# Nanobody substitutions against a Flavobacteriaceae thioredoxin

The target is thioredoxin from Flavobacteriaceae: MTKFEALIQSDQFVLVDFFATWCGPCQMQAPVLEEVKATLKDEITIIKIDVDKNQALTAQYSTQYNMRGVPTLMLFRQGKLLWKQSGYTDKQTLLYQFDQFKNKY

The starting nanobody, numbered sequentially along its chain, is: EVQLVESGGGLVQPGRSLTLSCAASGFTFSYGLAGWYRQAPGKQRELVAAINRESTYYADSVKGRFTISRDNAKNSIYLQMNSLRPEDTALYYCARFELNRGGRFENYWGQGTQVTVSS

Computed backbone of the complex, before any changes:
């Protein structure tokens, strides 16, 4: 079990950002995630996955979770995909979605 | 046009071996991620093994028993499956995975070859 897989299976809320370095919307997403982390602190763990450096993992998750491209955000806890969003997602949307799932799980 | 053609499936007893083959046309395996997925009845399609220019990947359930390889001269990939178990029963797909320049993933699939492991 990799370190990434162990975090996904944990009791933590883990937000995964699948990105490519050359992708414009992915570049716009990065500072938004920094702001989200600053707001939520210990409530969320954010992991960034460079899809060009993690091809097998990306292929696996593309098939398993119907991920169509980059950027894609996925929120996990206890091995369950709670939420997935394709494309650039702003701070207000991310915080709203997290609040909905934090209160349910 | 891109085509992937699998072969080598069959009915075998537990503990036996099979070799799956996949020949590609319309592209070359040498640079991209290519591999084998499987889908058992009622289950999700899963990545079993993959190979790119520099590395290989294996799912935990097959590690140590399956080996992926590539023959660039024949533009083919292979899956050597040893110590087969009933839970390896599935339709096995050859696949190529790509990220295009628009940021979208593309998967090219073969038609699949059935592997059945049964007494």
């Amino acid at each position: 079990m990799t370190k990434f897989e162990a975090l996904i299976q944990s009791d933590q809320f883990v937000l995964v950002d699948f990105f490519a370095t050359w992708c414009g919307p992915c570049q716009m997403q990065a500072p938004v995630l920094e702001e989200v982390k600053a707001t939520l602190k210990d409530e969320i763990t954010i992991i960034k996955i460079d899809v060009d450096k993690n091809q097998a993992l990306t292929a696996q998750y593309s098939t398993q979770y119907n991920m169509r491209g980059v950027p894609t955000l996925m929120l996990f806890r206890q091995g369950k995909l709670l939420w997935k969003q394709s494309g650039y997602t702003d701070k207000q949307t991310l915080l709203y979605q997290f609040d909905q799932f934090k209160n349910k799980y | 046009e891109v085509q992937l053609v699998e072969s080598g499936g069959g009915l075998v007893q537990p503990g036996r071996s099979l070799t799956l083959s996949c020949a590609a046309s319309g592209f070359t395996f040498s640079y991209g991620l290519a591999g084998w997925y499987r889908q058992a009845p009622g289950k999700q399609r899963e990545l079993v093994a993959a190979i790119n220019r520099e590395s290989t990947y294996y799912a935990d359930s097959v590690k140590g028993r399956f080996t992926i390889s590539r023959d660039n001269a024949k533009n083919s990939i292979y899956l050597q499956m040893n110590s087969l178990r009933p839970e390896d029963t599935a339709l096995y797909y050859c696949a190529r995975f790509e990220l295009n320049r628009g940021g979208r993933f593309e998967n090219y699939w073969g038609q699949g070859t059935q592997v059945t492991v049964s007494s």

Every structure and outcome here is a computed prediction, untested by experiment.

## 1. R104N and F105L

What happens when the nanobody's CDR3 takes R104N and F105L together? The mutant ranks far worse than the starting design, which remains the baseline. In the baseline, F105 lies against the target's T58, M67, R68, G69 and V70 and shares a backbone hydrogen bond with R68, while R104 only grazes R68 and G69. The mutant cannot be placed reliably on the target. Losing the ring is the likelier cause, though this pair does not separate the substitutions.

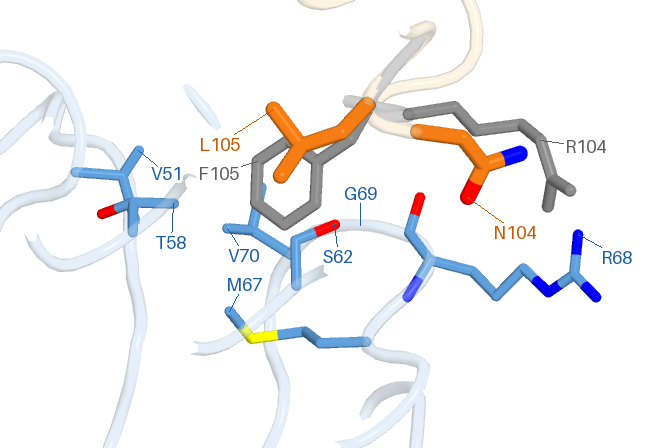
R104N and F105L are overlaid on the earlier pose, with old side chains in gray, new ones in orange, and target residues including T58, M67, R68 and V70 in blue. Only one of the repeated predictions is pictured each time, with dashes for its possible hydrogen bonds; the description keeps to bonds found in a majority of the models.

## 2. F105V

What does F105V do on its own? It is predicted to be severely damaging, and no convincing complex emerges. Valine is hydrophobic too, but probably too short to cover the surface that phenylalanine spans between target T58 and the loop from M67 to V70.

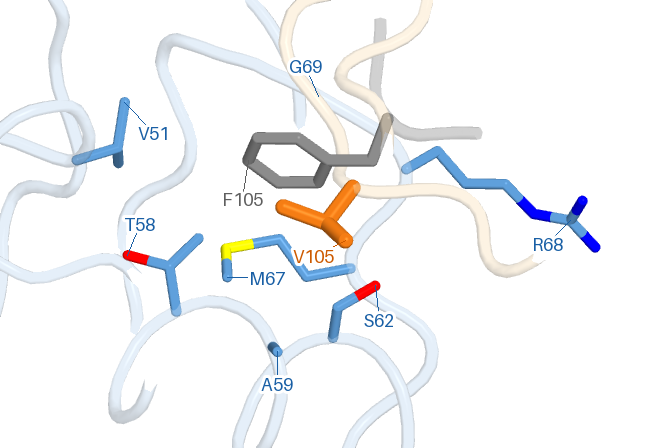
F105V is laid onto the earlier pose beside target T58, S62, M67 and R68.

## 3. Y57W

How does a larger ring, Y57W, fare in CDR2? It is predicted to be tolerated, ranking about level with the baseline. Tyrosine and tryptophan both rest against A56 in the target's helix, so either flat face seems to serve. The baseline keeps tyrosine.

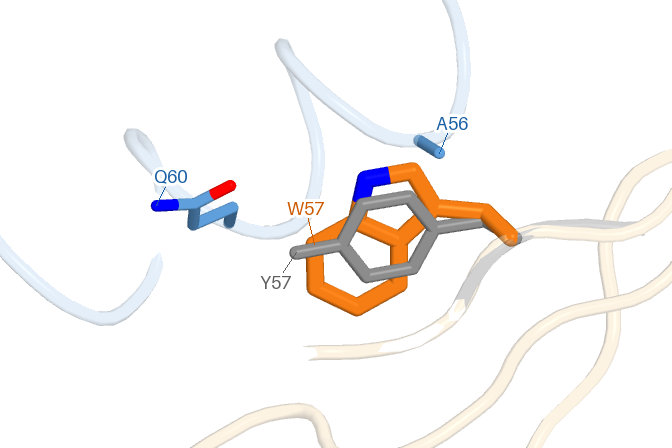
Y57W is shown with target A56 and Q60.

## 4. R101T

What follows from R101T, which puts a short, neutral side chain in CDR3? The mutant underperforms badly in silico. R101 only brushes target W22, yet with threonine there is no dependable binding mode. So light a contact does not explain the loss, and an effect on loop shape is only a possibility.

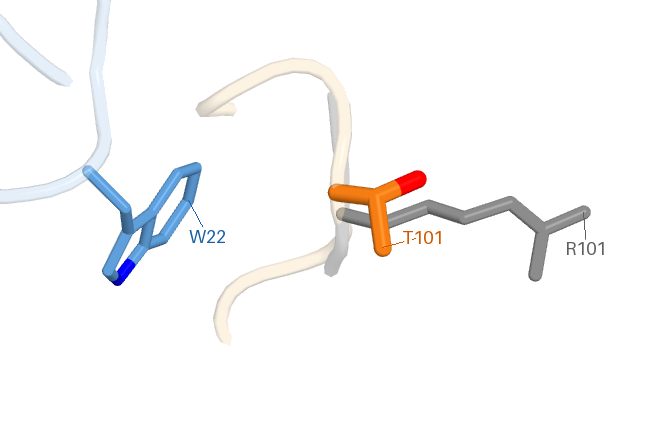
R101T appears beside target W22.

## 5. L33F

Suppose CDR1 trades a branched side chain for a ring, with L33F? Predicted binding is much worse. L33 sits against target Q55, whereas the phenylalanine mutant finds no settled position. The space beside this helix may be too tight for a rigid, bulkier group.

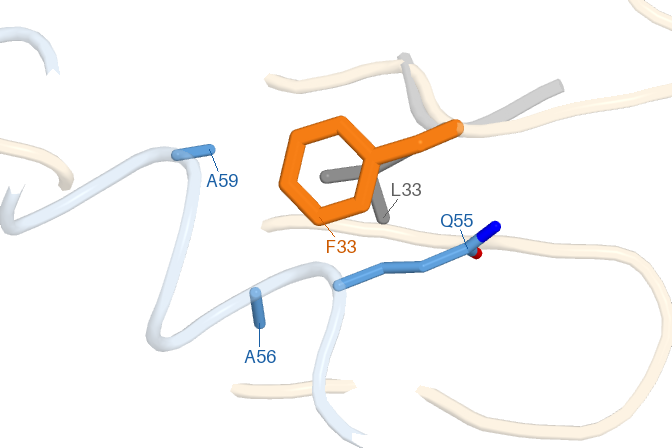
L33F is superimposed on the earlier pose near target Q55, A56 and A59.

## 6. F29L and E98L

What about F29L in CDR1 together with E98L in CDR3? The pair ranks better and becomes the baseline. Neither position holds a lasting contact with the target, before or after. Elsewhere, framework L47 now meets target Q60, while the nanobody's Q44 loses its hydrogen bond to the backbone of target Q64 and F105 loses its packing against target V70. The benefit may be indirect, through how the loops sit, and neither substitution can claim it alone.

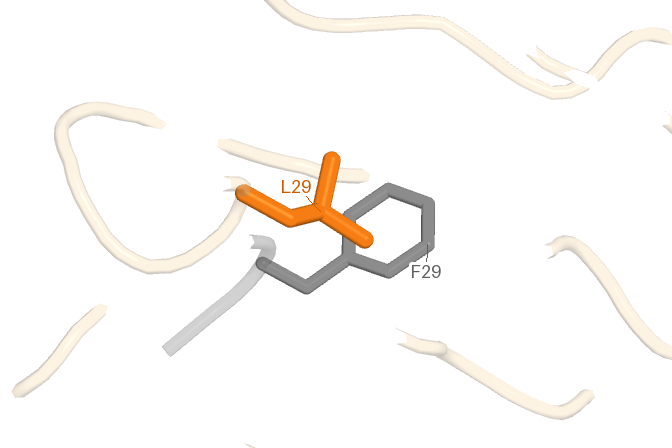
F29L is shown, with no target residue near enough to draw.

## 7. F105T

How does the new baseline respond to F105T in CDR3? The mutant ranks far worse. Phenylalanine here covers target T58, S62, M67, R68 and G69, and with threonine the placement becomes uncertain. The backbone hydrogen bond to R68 needs no particular side chain in principle, so the results with threonine and valine suggest that the ring's packing holds this segment in place.

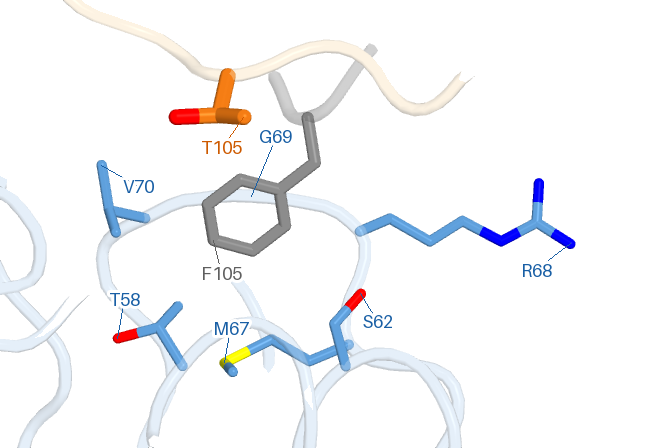
F105T is overlaid on the earlier pose among target T58, S62, M67, R68 and G69.

## 8. Y57R

What does a positive charge do in CDR2, as Y57R? It is predicted to be highly damaging. In this baseline, tyrosine leans on target A56 and hydrogen-bonds to Q60, but the arginine mutant has no trustworthy pose. Arginine can also donate hydrogen bonds, so, given that tryptophan is tolerated, the missing feature is probably the aromatic face.

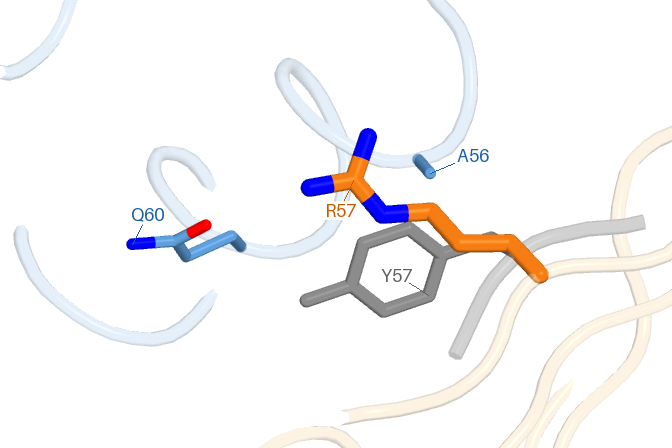
Y57R is drawn with target A56 and Q60.

## 9. G103S

What if CDR3 acquires a small side chain through G103S? The mutant underperforms the baseline in silico. Serine keeps glycine's backbone hydrogen bond with target V70 and even adds packing against that residue, so lost contacts are not the explanation. Glycine may allow a backbone shape, or a closeness of approach, that serine makes costly.

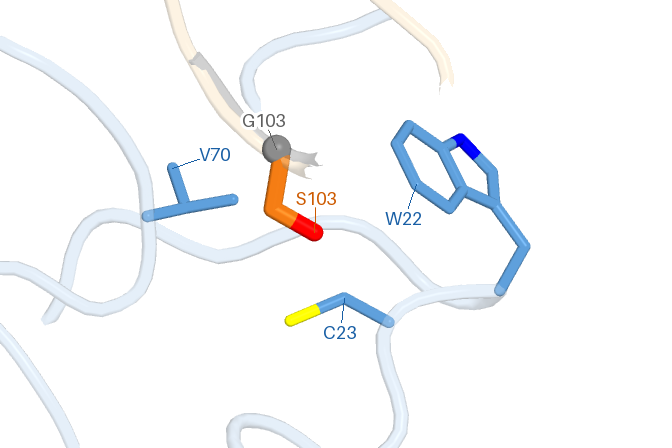
G103S is shown near target W22, C23 and V70.

## 10. N100D

Does it matter if a CDR3 amide becomes an acid, as in N100D? It does: the mutant ranks worse. Both residues only skim target W22, and F105 regains its contact with target V70, so the contacts do not account for the drop. With the shape nearly unchanged, the new charge or the lost hydrogen-bond donor may be responsible.

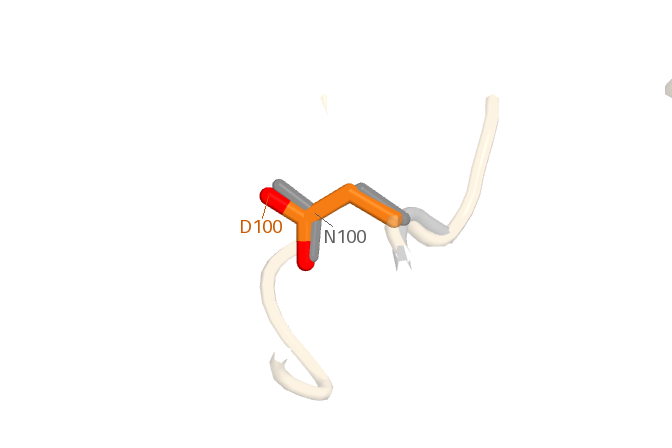
N100D appears without target residues, as none lies close enough to draw.

## 11. G32L

And G32L, which adds a hydrophobic side chain to CDR1? This mutant is predicted to bind far worse. Glycine has a glancing contact with target Q55, and leucine makes no consistent contact at all. The added bulk may distort the loop next to L33, which itself rests on the target.

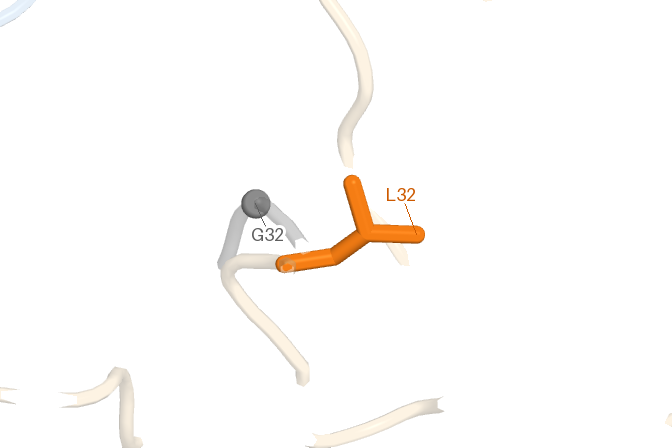
G32L is pictured with no target residue in drawing range.

## 12. Y57R and L99Q

What comes of combining Y57R in CDR2 with L99Q in CDR3? The pair ranks far below the baseline and yields no reliable complex. Y57 normally engages target A56 and Q60, while L99 nestles against W22 and V70. Polar glutamine looks poorly suited to that hydrophobic patch, but Y57R alone is already very damaging, so the cost of L99Q is unknown.

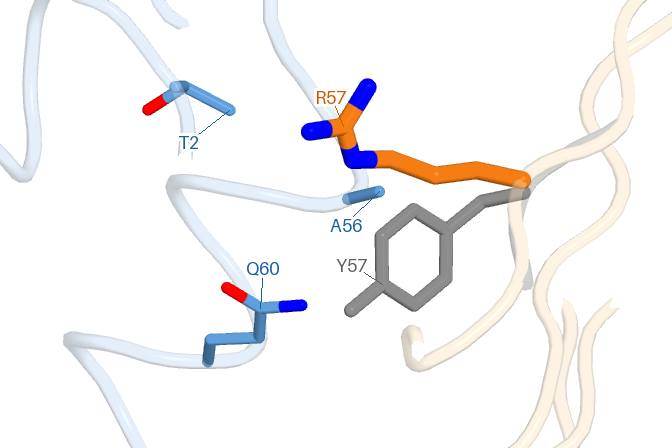
Y57R is laid onto the earlier pose with target T2, A56 and Q60.

## 13. S55G

What is the effect of removing a CDR2 side chain with S55G? It is predicted to be advantageous, and it joins the baseline. Neither serine nor glycine stays in touch with the target, although L99 in CDR3 now reaches target V51 as well. Glycine may ease the CDR2 turn and let the nanobody settle a little differently.

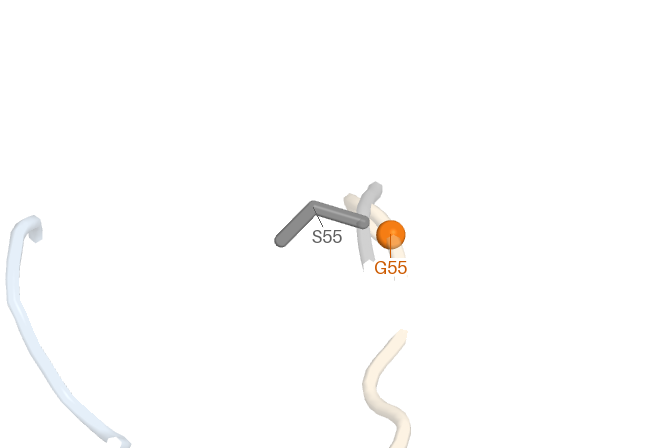
S55G is displayed, with the target too distant to draw.

## 14. Y31E

How does Y31E, an acid in place of a CDR1 ring, turn out? It outperforms the baseline in silico and is carried forward. Position 31 makes no persistent target contact with either residue, so the contacts leave the gain unexplained. A change in overall charge or in loop conformation could contribute.

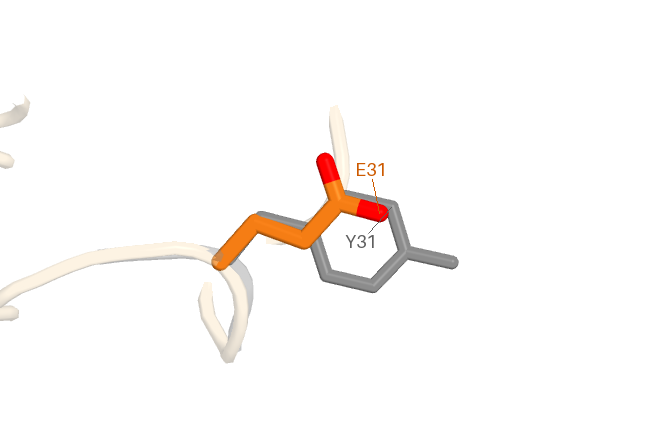
Y31E is shown, with no target residue close enough to include.

## 15. L33D

What about an acid further along CDR1, with L33D? The mutant ranks far worse. Leucine now lies against target Q55 and A56, and aspartate leaves the nanobody without a credible placement. Burying a charge there would probably be costly. Taken with L33F, this suggests a site that is selective for both size and hydrophobic character.

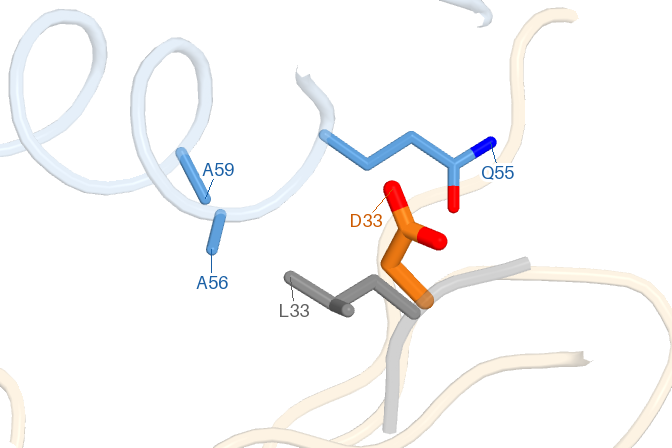
L33D is superimposed on the earlier pose beside target Q55, A56 and A59.

## 16. R101P

What happens when R101P puts a proline in CDR3? Predicted binding is worse, so arginine stays. Both residues barely reach target W22. Framework Y37 gains hydrogen bonds to target T63 and the backbone of A59, but L99 loses its packing against target V51, and F105 against V70. Proline may shift the loop at the expense of hydrophobic contact. An influence on loop shape would also fit R101T, as would a role for the positive charge.

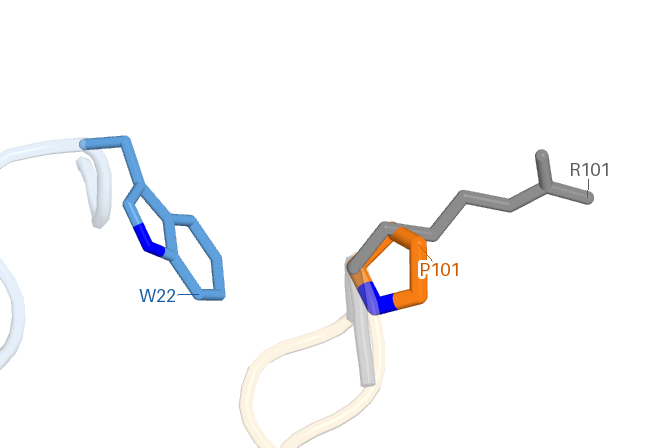
R101P is drawn next to target W22.

## The design and its target

The best design overall is mutant 14, which carries F29L, Y31E, S55G and E98L. It ranks far better than the start, and its interface is predicted with confidence.

Its sequence is: EVQLVESGGGLVQPGRSLTLSCAASGFTLSEGLAGWYRQAPGKQRELVAAINREGTYYADSVKGRFTISRDNAKNSIYLQMNSLRPEDTALYYCARFLLNRGGRFENYWGQGTQVTVSS

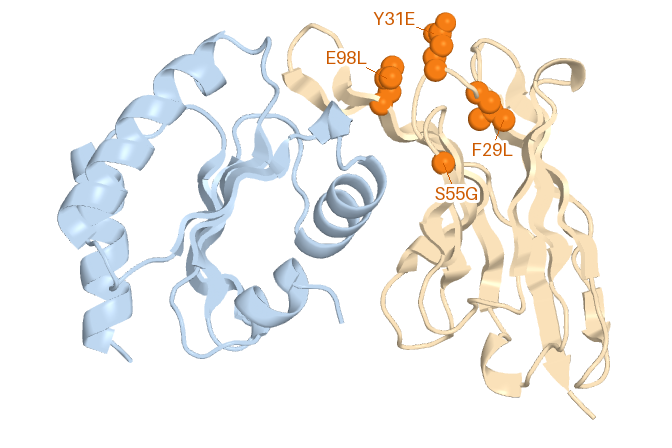
The whole final complex shows the target in pale blue, the nanobody in pale orange, and side chains that differ from the start as orange spheres.

What, then, does this thioredoxin want from a binder? The predictions favor a CDR3 that joins hydrophobic packing to backbone pairing. Aromatic F105 covers target T58, S62 and the loop from M67 to V70, L99 meets W22, V51 and V70, and F97 rests on T58 and A59. The backbones of G103 and F105 hydrogen-bond to target V70 and R68, respectively.

Along the target's helix, the predictions favor a medium-sized hydrophobic residue at binder position 33, against Q55 and A56, and an aromatic one at 57, against A56 and Q60. The nanobody's N52 hydrogen-bonds to target Q55, and framework Y37 and L47 add packing, though these three, like F97, are never varied.

The favored substitutions all lie outside direct contact: leucines at 29 and 98 as a pair, glutamate at 31 and glycine at 55. In the nanobody, the predictions argue against shrinking F105, placing a ring or an acid at 33, putting arginine at 57, or adding side chains to G32 and G103. They also favor keeping N100 and R101, however lightly those residues touch the target.